# Recognition of a polyketide cyclase by a minibinder

The target is a polyketide cyclase from Alphaproteobacteria.

Target sequence: MHELSLTRLIDAPREKLFRAWTDPALIPQWFCPPPWGVSEAHTDVRTGGSTLIVMRGPEGQEFPNRGVYLEVIPNEKIVFTDAYTEAWVPSEKPFMTGILTFEEEEGKTRYTAIVRHWTAEDLAQHEAMGFEQGWGIATDQLEALVKRI

Starting binder: SKKEEREKLKKRIERFIEVLEKKGYKITQDQKDLLMSAAEGGKLIKKYSKSEAVKILKEIFEEAPGFPFEIYNAVLKVYDEQ

Here is the predicted structure of the unmutated complex.
Amino acid sequence: MHELSLTRLIDAPREKLFRAWTDPALIPQWFCPPPWGVSEAHTDVRTGGSTLIVMRGPEGQEFPNRGVYLEVIPNEKIVFTDAYTEAWVPSEKPFMTGILTFEEEEGKTRYTAIVRHWTAEDLAQHEAMGFEQGWGIATDQLEALVKRI
Amino acid sequence: SKKEEREKLKKRIERFIEVLEKKGYKITQDQKDLLMSAAEGGKLIKKYSKSEAVKILKEIFEEAPGFPFEIYNAVLKVYDEQ
């Protein structure tokens, strides 16, 4: 299995973590590390619904992340992939499938993110790009957000 | 240490370039030099203005999904500190 993962026990209800991942008004507040931001967020939160999150760099560079949800269990689980876009159009460069789980643990949430890749080369690319730092910083920002909303 | 952090980043960038080439992406020497400037700094980046560097980095990252914030930010930080 070509996967990377992180898990963290977050002192917030799972409903807030799920909302932060699915509410286009919240996604810009945590998704990217400074000085990057989110210039556009759209989420059709259902199995088969499409997603778009556009990352914008400090020099005006934009990088769209398009995908679809493969599984949505409210407050419990989100599975998404960049292998397809709206209307099940196959992506030119599928890279990953994300599996997010939110498990209640004594009033806190065990947040787990698993990222699966099609090939060992895509996994190696993601590691070399700094998966631990990028997802770790995003998770720090996510945690801070859900504690204040 | 700063030296250890630069060496770790250098190895990650070298690995990133290696993986992209194995996947069939054409990475020019100019692109490699720009990426390596994040770890080696200094005069390597004077060949390009900041706006040129932004364009070159965008070309690389549009071809390489999974956007590497760390590498991108490290290259541009060299310009901001010069």

All structures and outcomes here are computed, not measured: gains and losses in binding reflect how a structure prediction model rates each variant's interface.

## The central loop and its flanking helices

The first candidate puts leucine in place of the binder's Phe69, which rests against target Cys32, Pro33, Trp36 and Met55. Predicted binding is essentially unchanged, and the starting design stays. Leucine keeps all these partners but Cys32, suggesting that this hydrophobic patch does not require an aromatic ring.

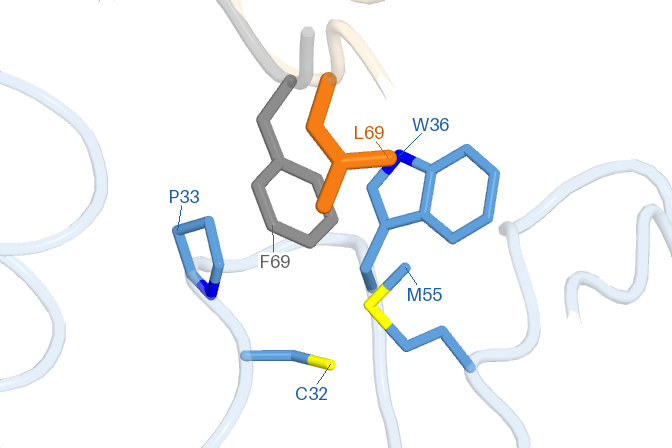
Leucine in place of Phe69 beside target Cys32, Pro33, Trp36 and Met55, with the old side chain gray, the new one orange and target residues blue. Here and below, any dashes link polar atoms that lie close in one sampled model; the discussion ignores those that don't recur across predictions.

Next come tryptophan in place of Phe67 and aspartate in place of Asn73. The loop phenylalanine touches target Trp36, Met55 and Phe63, while the asparagine hydrogen-bonds to Trp36. The result is a predicted gain, and both substitutions are carried forward. Asp73 preserves the hydrogen bond, and Trp67 reaches different target residues: Gly134, Trp135 and Ala138. The larger ring may fill the site better, although this pairing cannot assign the credit.

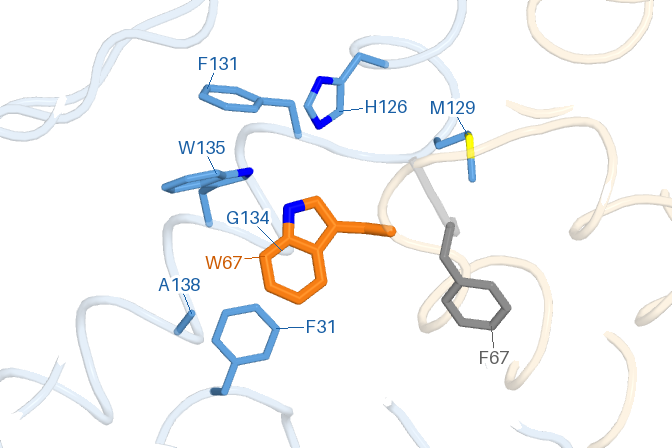
Tryptophan in place of Phe67, with target residues including Gly134, Trp135 and Ala138.

Methionine is then tried in place of Glu63, which forms a salt bridge with target Lys93. Another gain is predicted, making this the best design so far. Met63 has a backbone hydrogen bond to Lys93, and binder Arg12 gains a bond to the backbone of target Met129. The salt bridge appears dispensable, perhaps because exposed charges are already well satisfied by water.

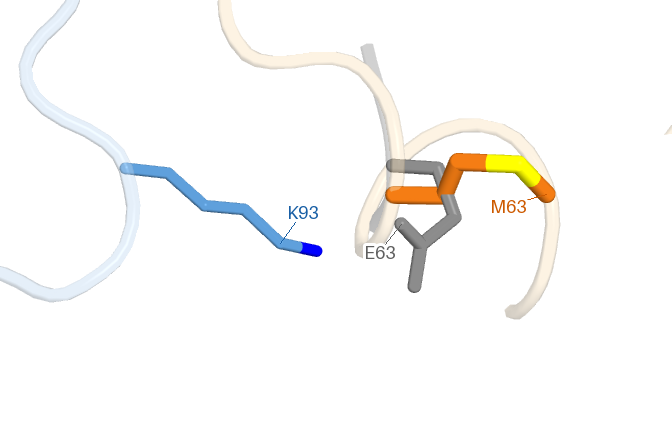
Methionine in place of Glu63, beside target Lys93.

The next candidate combines glutamate in place of Lys58 with leucine in place of Met63. The lysine touches target Gln61 and Phe63 and bonds to the backbone of target Glu62; the methionine holds the backbone bond to Lys93. A large predicted loss follows. Glu58 retains only Gln61, and Leu63 scarcely reaches Lys93. Either the lost bonds or a new negative charge near the target's glutamates could be responsible.

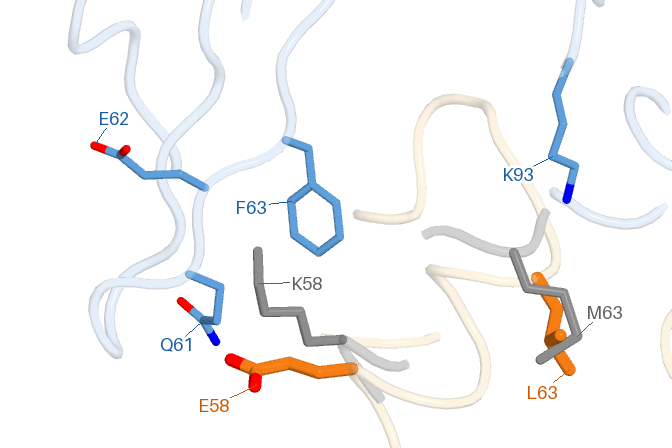
Glutamate in place of Lys58 and leucine in place of Met63, with target Gln61, Glu62, Phe63 and Lys93.

Proline goes in place of Trp67, whose ring in the current model lies among target Phe31, Met55, His126 and Trp135. This brings a predicted loss. Proline contacts target Trp36, Met55 and Phe63, much as the original phenylalanine does, and probably leaves the tryptophan's space empty.

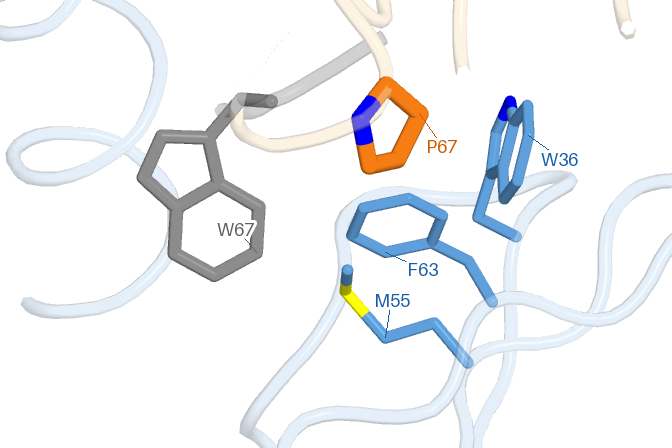
Proline in place of Trp67, with the old binder laid onto the new pose beside target Trp36, Met55 and Phe63.

Lysine in place of Val54 is paired with methionine in place of Ala64. The valine sits against target Glu59 and Gln61, while the alanine only grazes target Gln125 and Met129. The predicted loss is large. Lys54 gives up Gln61 but forms a salt bridge with Glu59, and Met64 settles against Met129. These seemingly useful contacts do not explain the outcome.

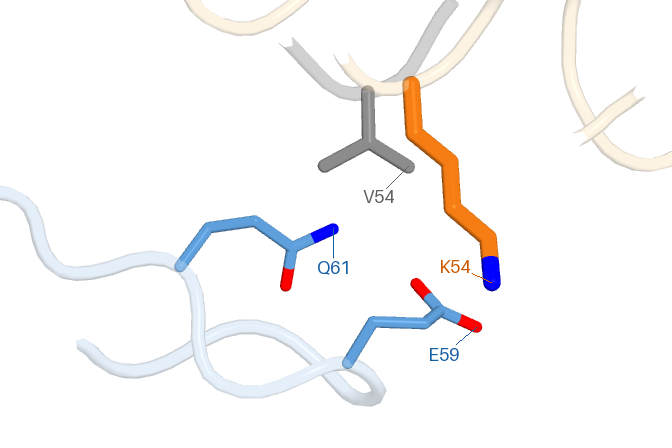
Lysine in place of Val54, beside target Glu59 and Gln61.

Another pair introduces tryptophan in place of Glu62 and valine in place of Gly66. The binder's glutamate makes a backbone hydrogen bond to target Lys93, and the glycine lightly brushes target Phe95 and Met129. Again the model predicts a large loss. Trp62 keeps its bond and Val66 meets target Phe95, His126 and Met129, but binder Pro65 loses its backbone bond to target Gln125. A branched side chain may distort the loop, though the tryptophan could also contribute.

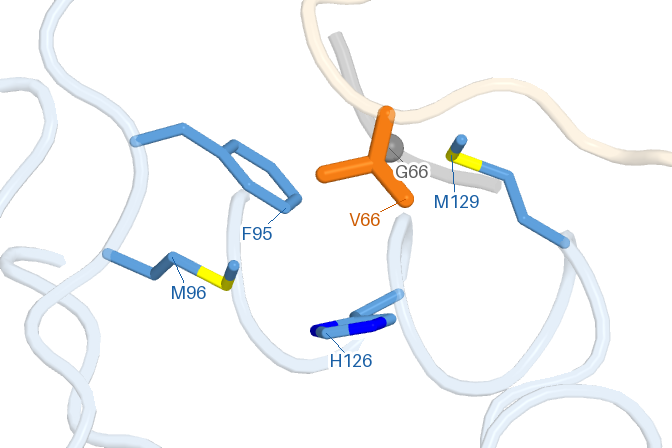
Valine in place of Gly66, with target Phe95, Met96, His126 and Met129.

## Along the target helix bearing Ala128 and Met129

Glycine in place of Arg12 comes with valine in place of Ala64. The arginine hydrogen-bonds to the backbone of target Ala128 and Met129, which the alanine only skims along with Gln125. Together they give a large predicted loss. Gly12 cannot make the arginine's bonds, Val64 makes little contact, and binder Trp67 leaves target Trp135. Glycine may also loosen the first helix, but the two substitutions cannot be separated.

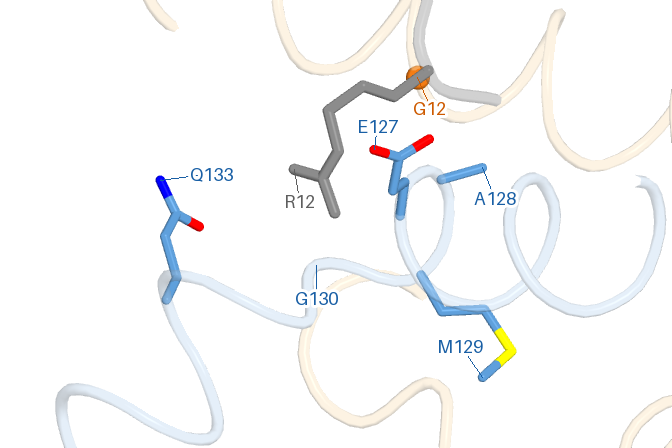
Glycine in place of Arg12, beside the target stretch from Glu127 to Gly130, and Gln133.

Alanine is tried in place of Ile71, a residue only marginally in touch with target Ala128 and Met129. A loss is predicted. Although Ala71 now lies against Met129, binder Arg12 and Phe61 lose that partner, and Trp67 loses target Trp135. The isoleucine's bulk may therefore hold neighboring binder residues in position.

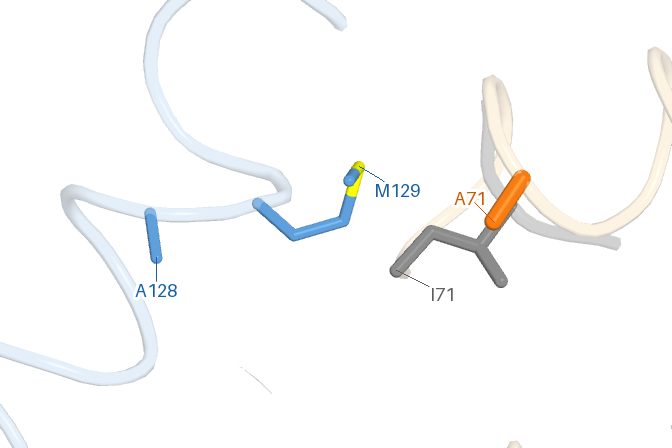
Alanine in place of Ile71, beside target Ala128 and Met129.

## The patch around target Trp36

Leucine goes in place of Asp73, which both touches and hydrogen-bonds to target Trp36. The outcome is a predicted loss. Leu73 spreads across target Pro35, Trp36 and Pro58 but cannot accept a hydrogen bond, and the added hydrophobic contact apparently does not compensate.

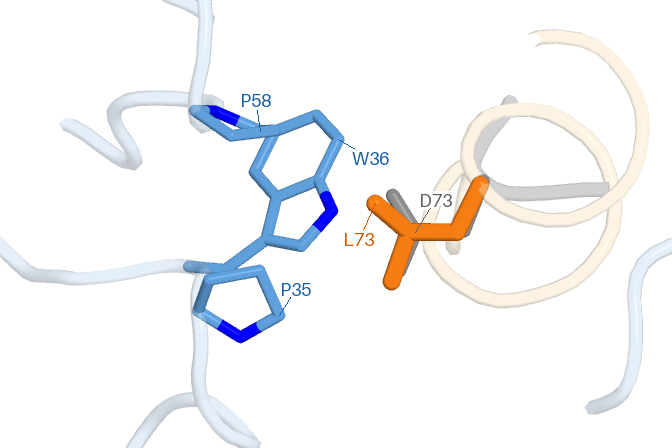
Leucine in place of Asp73, with target Pro35, Trp36 and Pro58.

The next candidate has methionine in place of Phe69, which still lies on target Cys32, Pro33, Trp36 and Met55. It earns a predicted gain and becomes the best design so far. Met69 keeps Cys32, Trp36 and Met55, while binder Trp67 takes over Pro33 and also reaches target Phe131. A long, flexible chain may leave the tryptophan room while retaining the Cys32 contact that leucine lacks, although leucine was tried before Trp67 was present.

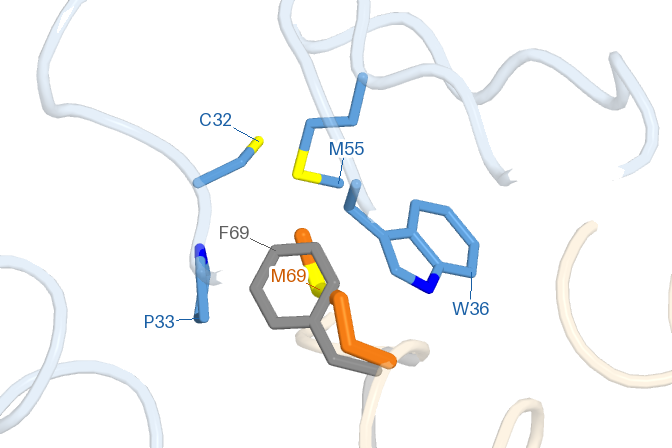
Methionine in place of Phe69, with target Cys32, Pro33, Trp36 and Met55.

## Polar contacts near target Gln125 and Lys93

Asparagine in place of Lys23 is combined with tryptophan in place of Pro65. The lysine touches target Glu121, pairs with Asp122 and hydrogen-bonds to Gln125; the proline rests on target Phe95 and bonds to Gln125 through its backbone. This candidate suffers a large predicted loss. Asn23 bonds to Glu121 and Gln125 but lacks the salt bridge, and Trp65 lies against target Lys93 instead of Phe95. Binder Arg12, Arg15 and Phe16 also lose contacts, suggesting that one or both substitutions displace the first helix.

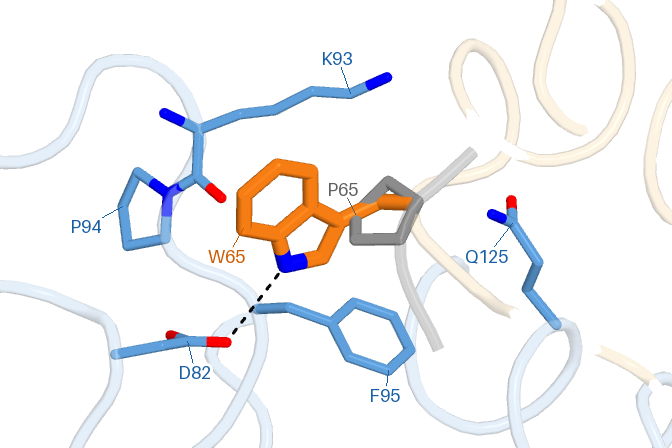
Tryptophan in place of Pro65, with target Asp82, Lys93, Pro94, Phe95 and Gln125.

Histidine is placed alone at the binder's Glu62, the residue whose backbone bonds to target Lys93. The model predicts a loss. His62 keeps that bond, adds one to the backbone of target Glu62 and touches target Phe63, but binder Trp67 parts from target Trp135. As with the earlier tryptophan here, a ring may shift the binder or forfeit attraction to the lysine.

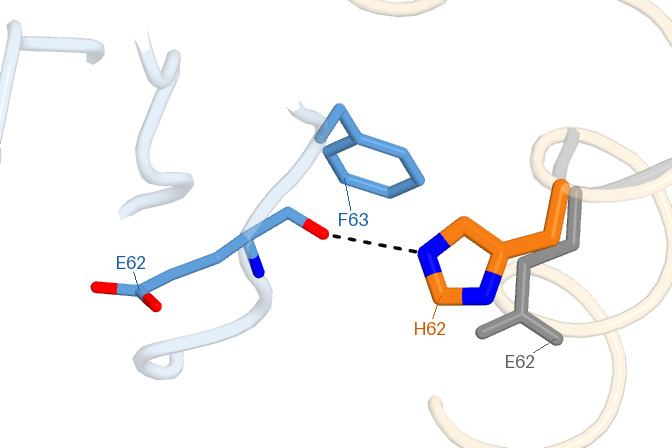
Histidine in place of the binder's Glu62, beside target Glu62 and Phe63.

## The loop and the start of the following helix

Glutamate goes in place of Ile71, with its faint contacts to target Ala128 and Met129. The predicted loss is large, and the model cannot place the binder with confidence, so no new contacts can be trusted. Together with the alanine result, this suggests that the position needs hydrophobic bulk and tolerates charge poorly.

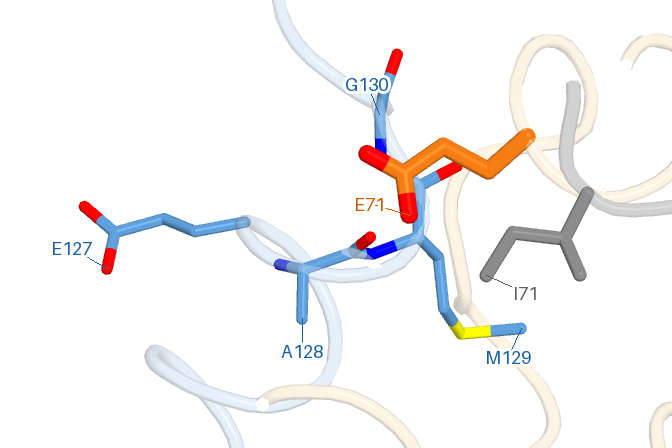
Glutamate in place of Ile71, laid onto the earlier design's pose beside target Glu127 to Gly130.

Phenylalanine returns in place of Trp67, which now contacts target Pro33, Phe131, Gly134 and Trp135. A large loss is predicted. The smaller ring moves to target Met55, Phe63, Pro64 and Asn65, while binder Pro68 loses target Trp36 and Met55. This single substitution isolates the tryptophan's value in the current design: it probably reaches a pocket that neither phenylalanine nor proline fills.

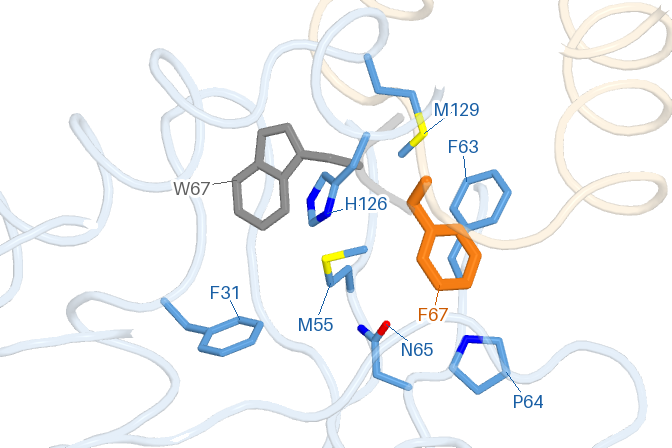
Phenylalanine in place of Trp67, with target residues including Met55, Phe63, Pro64 and Asn65.

Threonine in place of Lys22 accompanies tyrosine in place of Pro68. The lysine forms a salt bridge with target Glu121, and the proline nestles against target Trp36, Met55 and Phe63. The pair produces a large predicted loss. Thr22 hardly reaches Glu121, and Tyr68 turns toward target Met129 and hydrogen-bonds to Gln125. Either the missing salt bridge or the abandoned hydrophobic patch could account for it.

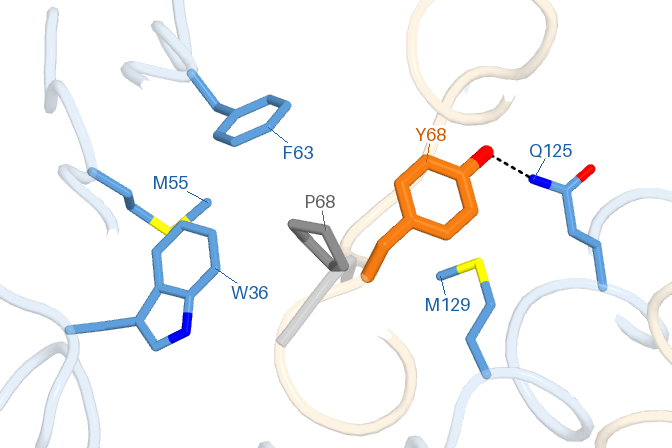
Tyrosine in place of Pro68, with target Trp36, Met55, Phe63, Gln125 and Met129.

Proline is tried in place of Gly66, which sits just within reach of target Met55, Phe95, His126 and Met129. Here too the predicted loss is large. Pro66 meets Phe95, but binder Met63 loses its bond to target Lys93, and binder Leu20 and Phe61 lose Gln125 and Met129, respectively. Consistent with the valine candidate, the loop seems to need glycine's small size or backbone freedom.

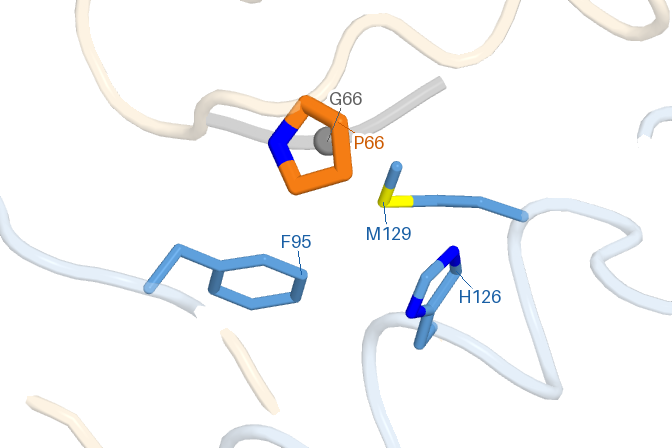
Proline in place of Gly66, with target Phe95, His126 and Met129.

## What the target asks of a binder

The best design overall carries Met63, Trp67, Met69 and Asp73. It shows a large predicted gain over the start, and its interface is modelled with confidence.

Final binder: SKKEEREKLKKRIERFIEVLEKKGYKITQDQKDLLMSAAEGGKLIKKYSKSEAVKILKEIFEMAPGWPMEIYDAVLKVYDEQ

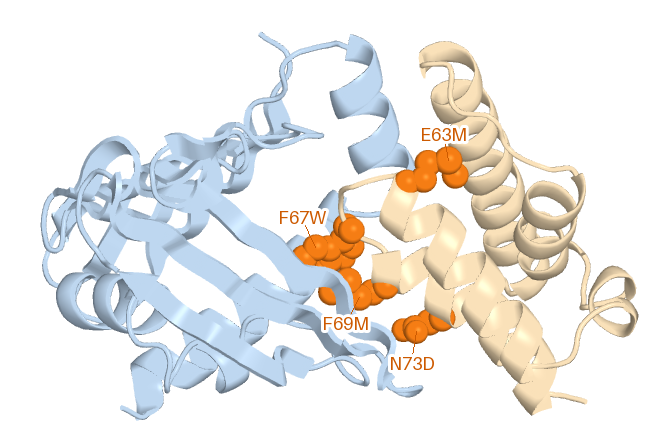
The final complex, with the target pale blue, the binder pale orange and side chains that differ from the start as orange spheres.

The predictions favor a hydrophobic center, with tryptophan at binder position 67 reaching target Phe131 and Trp135, and flexible methionine at 69 against target Cys32, Trp36 and Met55. They also favor glycine at 66, hydrophobic bulk at 71, a hydrogen-bond acceptor at 73 for target Trp36, and glutamate at 62 and methionine at 63 near target Lys93.

The evidence for keeping binder Pro65 and Pro68 is less direct, since they change only in pairs. The same holds for Arg12 beside target Ala128, Lys22 and Lys23 facing target Glu121 and Asp122, and Val54 and Lys58 beside target Gln61.

The predictions disfavor shrinking position 67, crowding or stiffening 66, putting a ring at 62, shrinking or charging 71, and making 73 nonpolar. Added contacts at a substituted residue often accompany a predicted loss, so each substitution is best judged by what happens across the whole interface.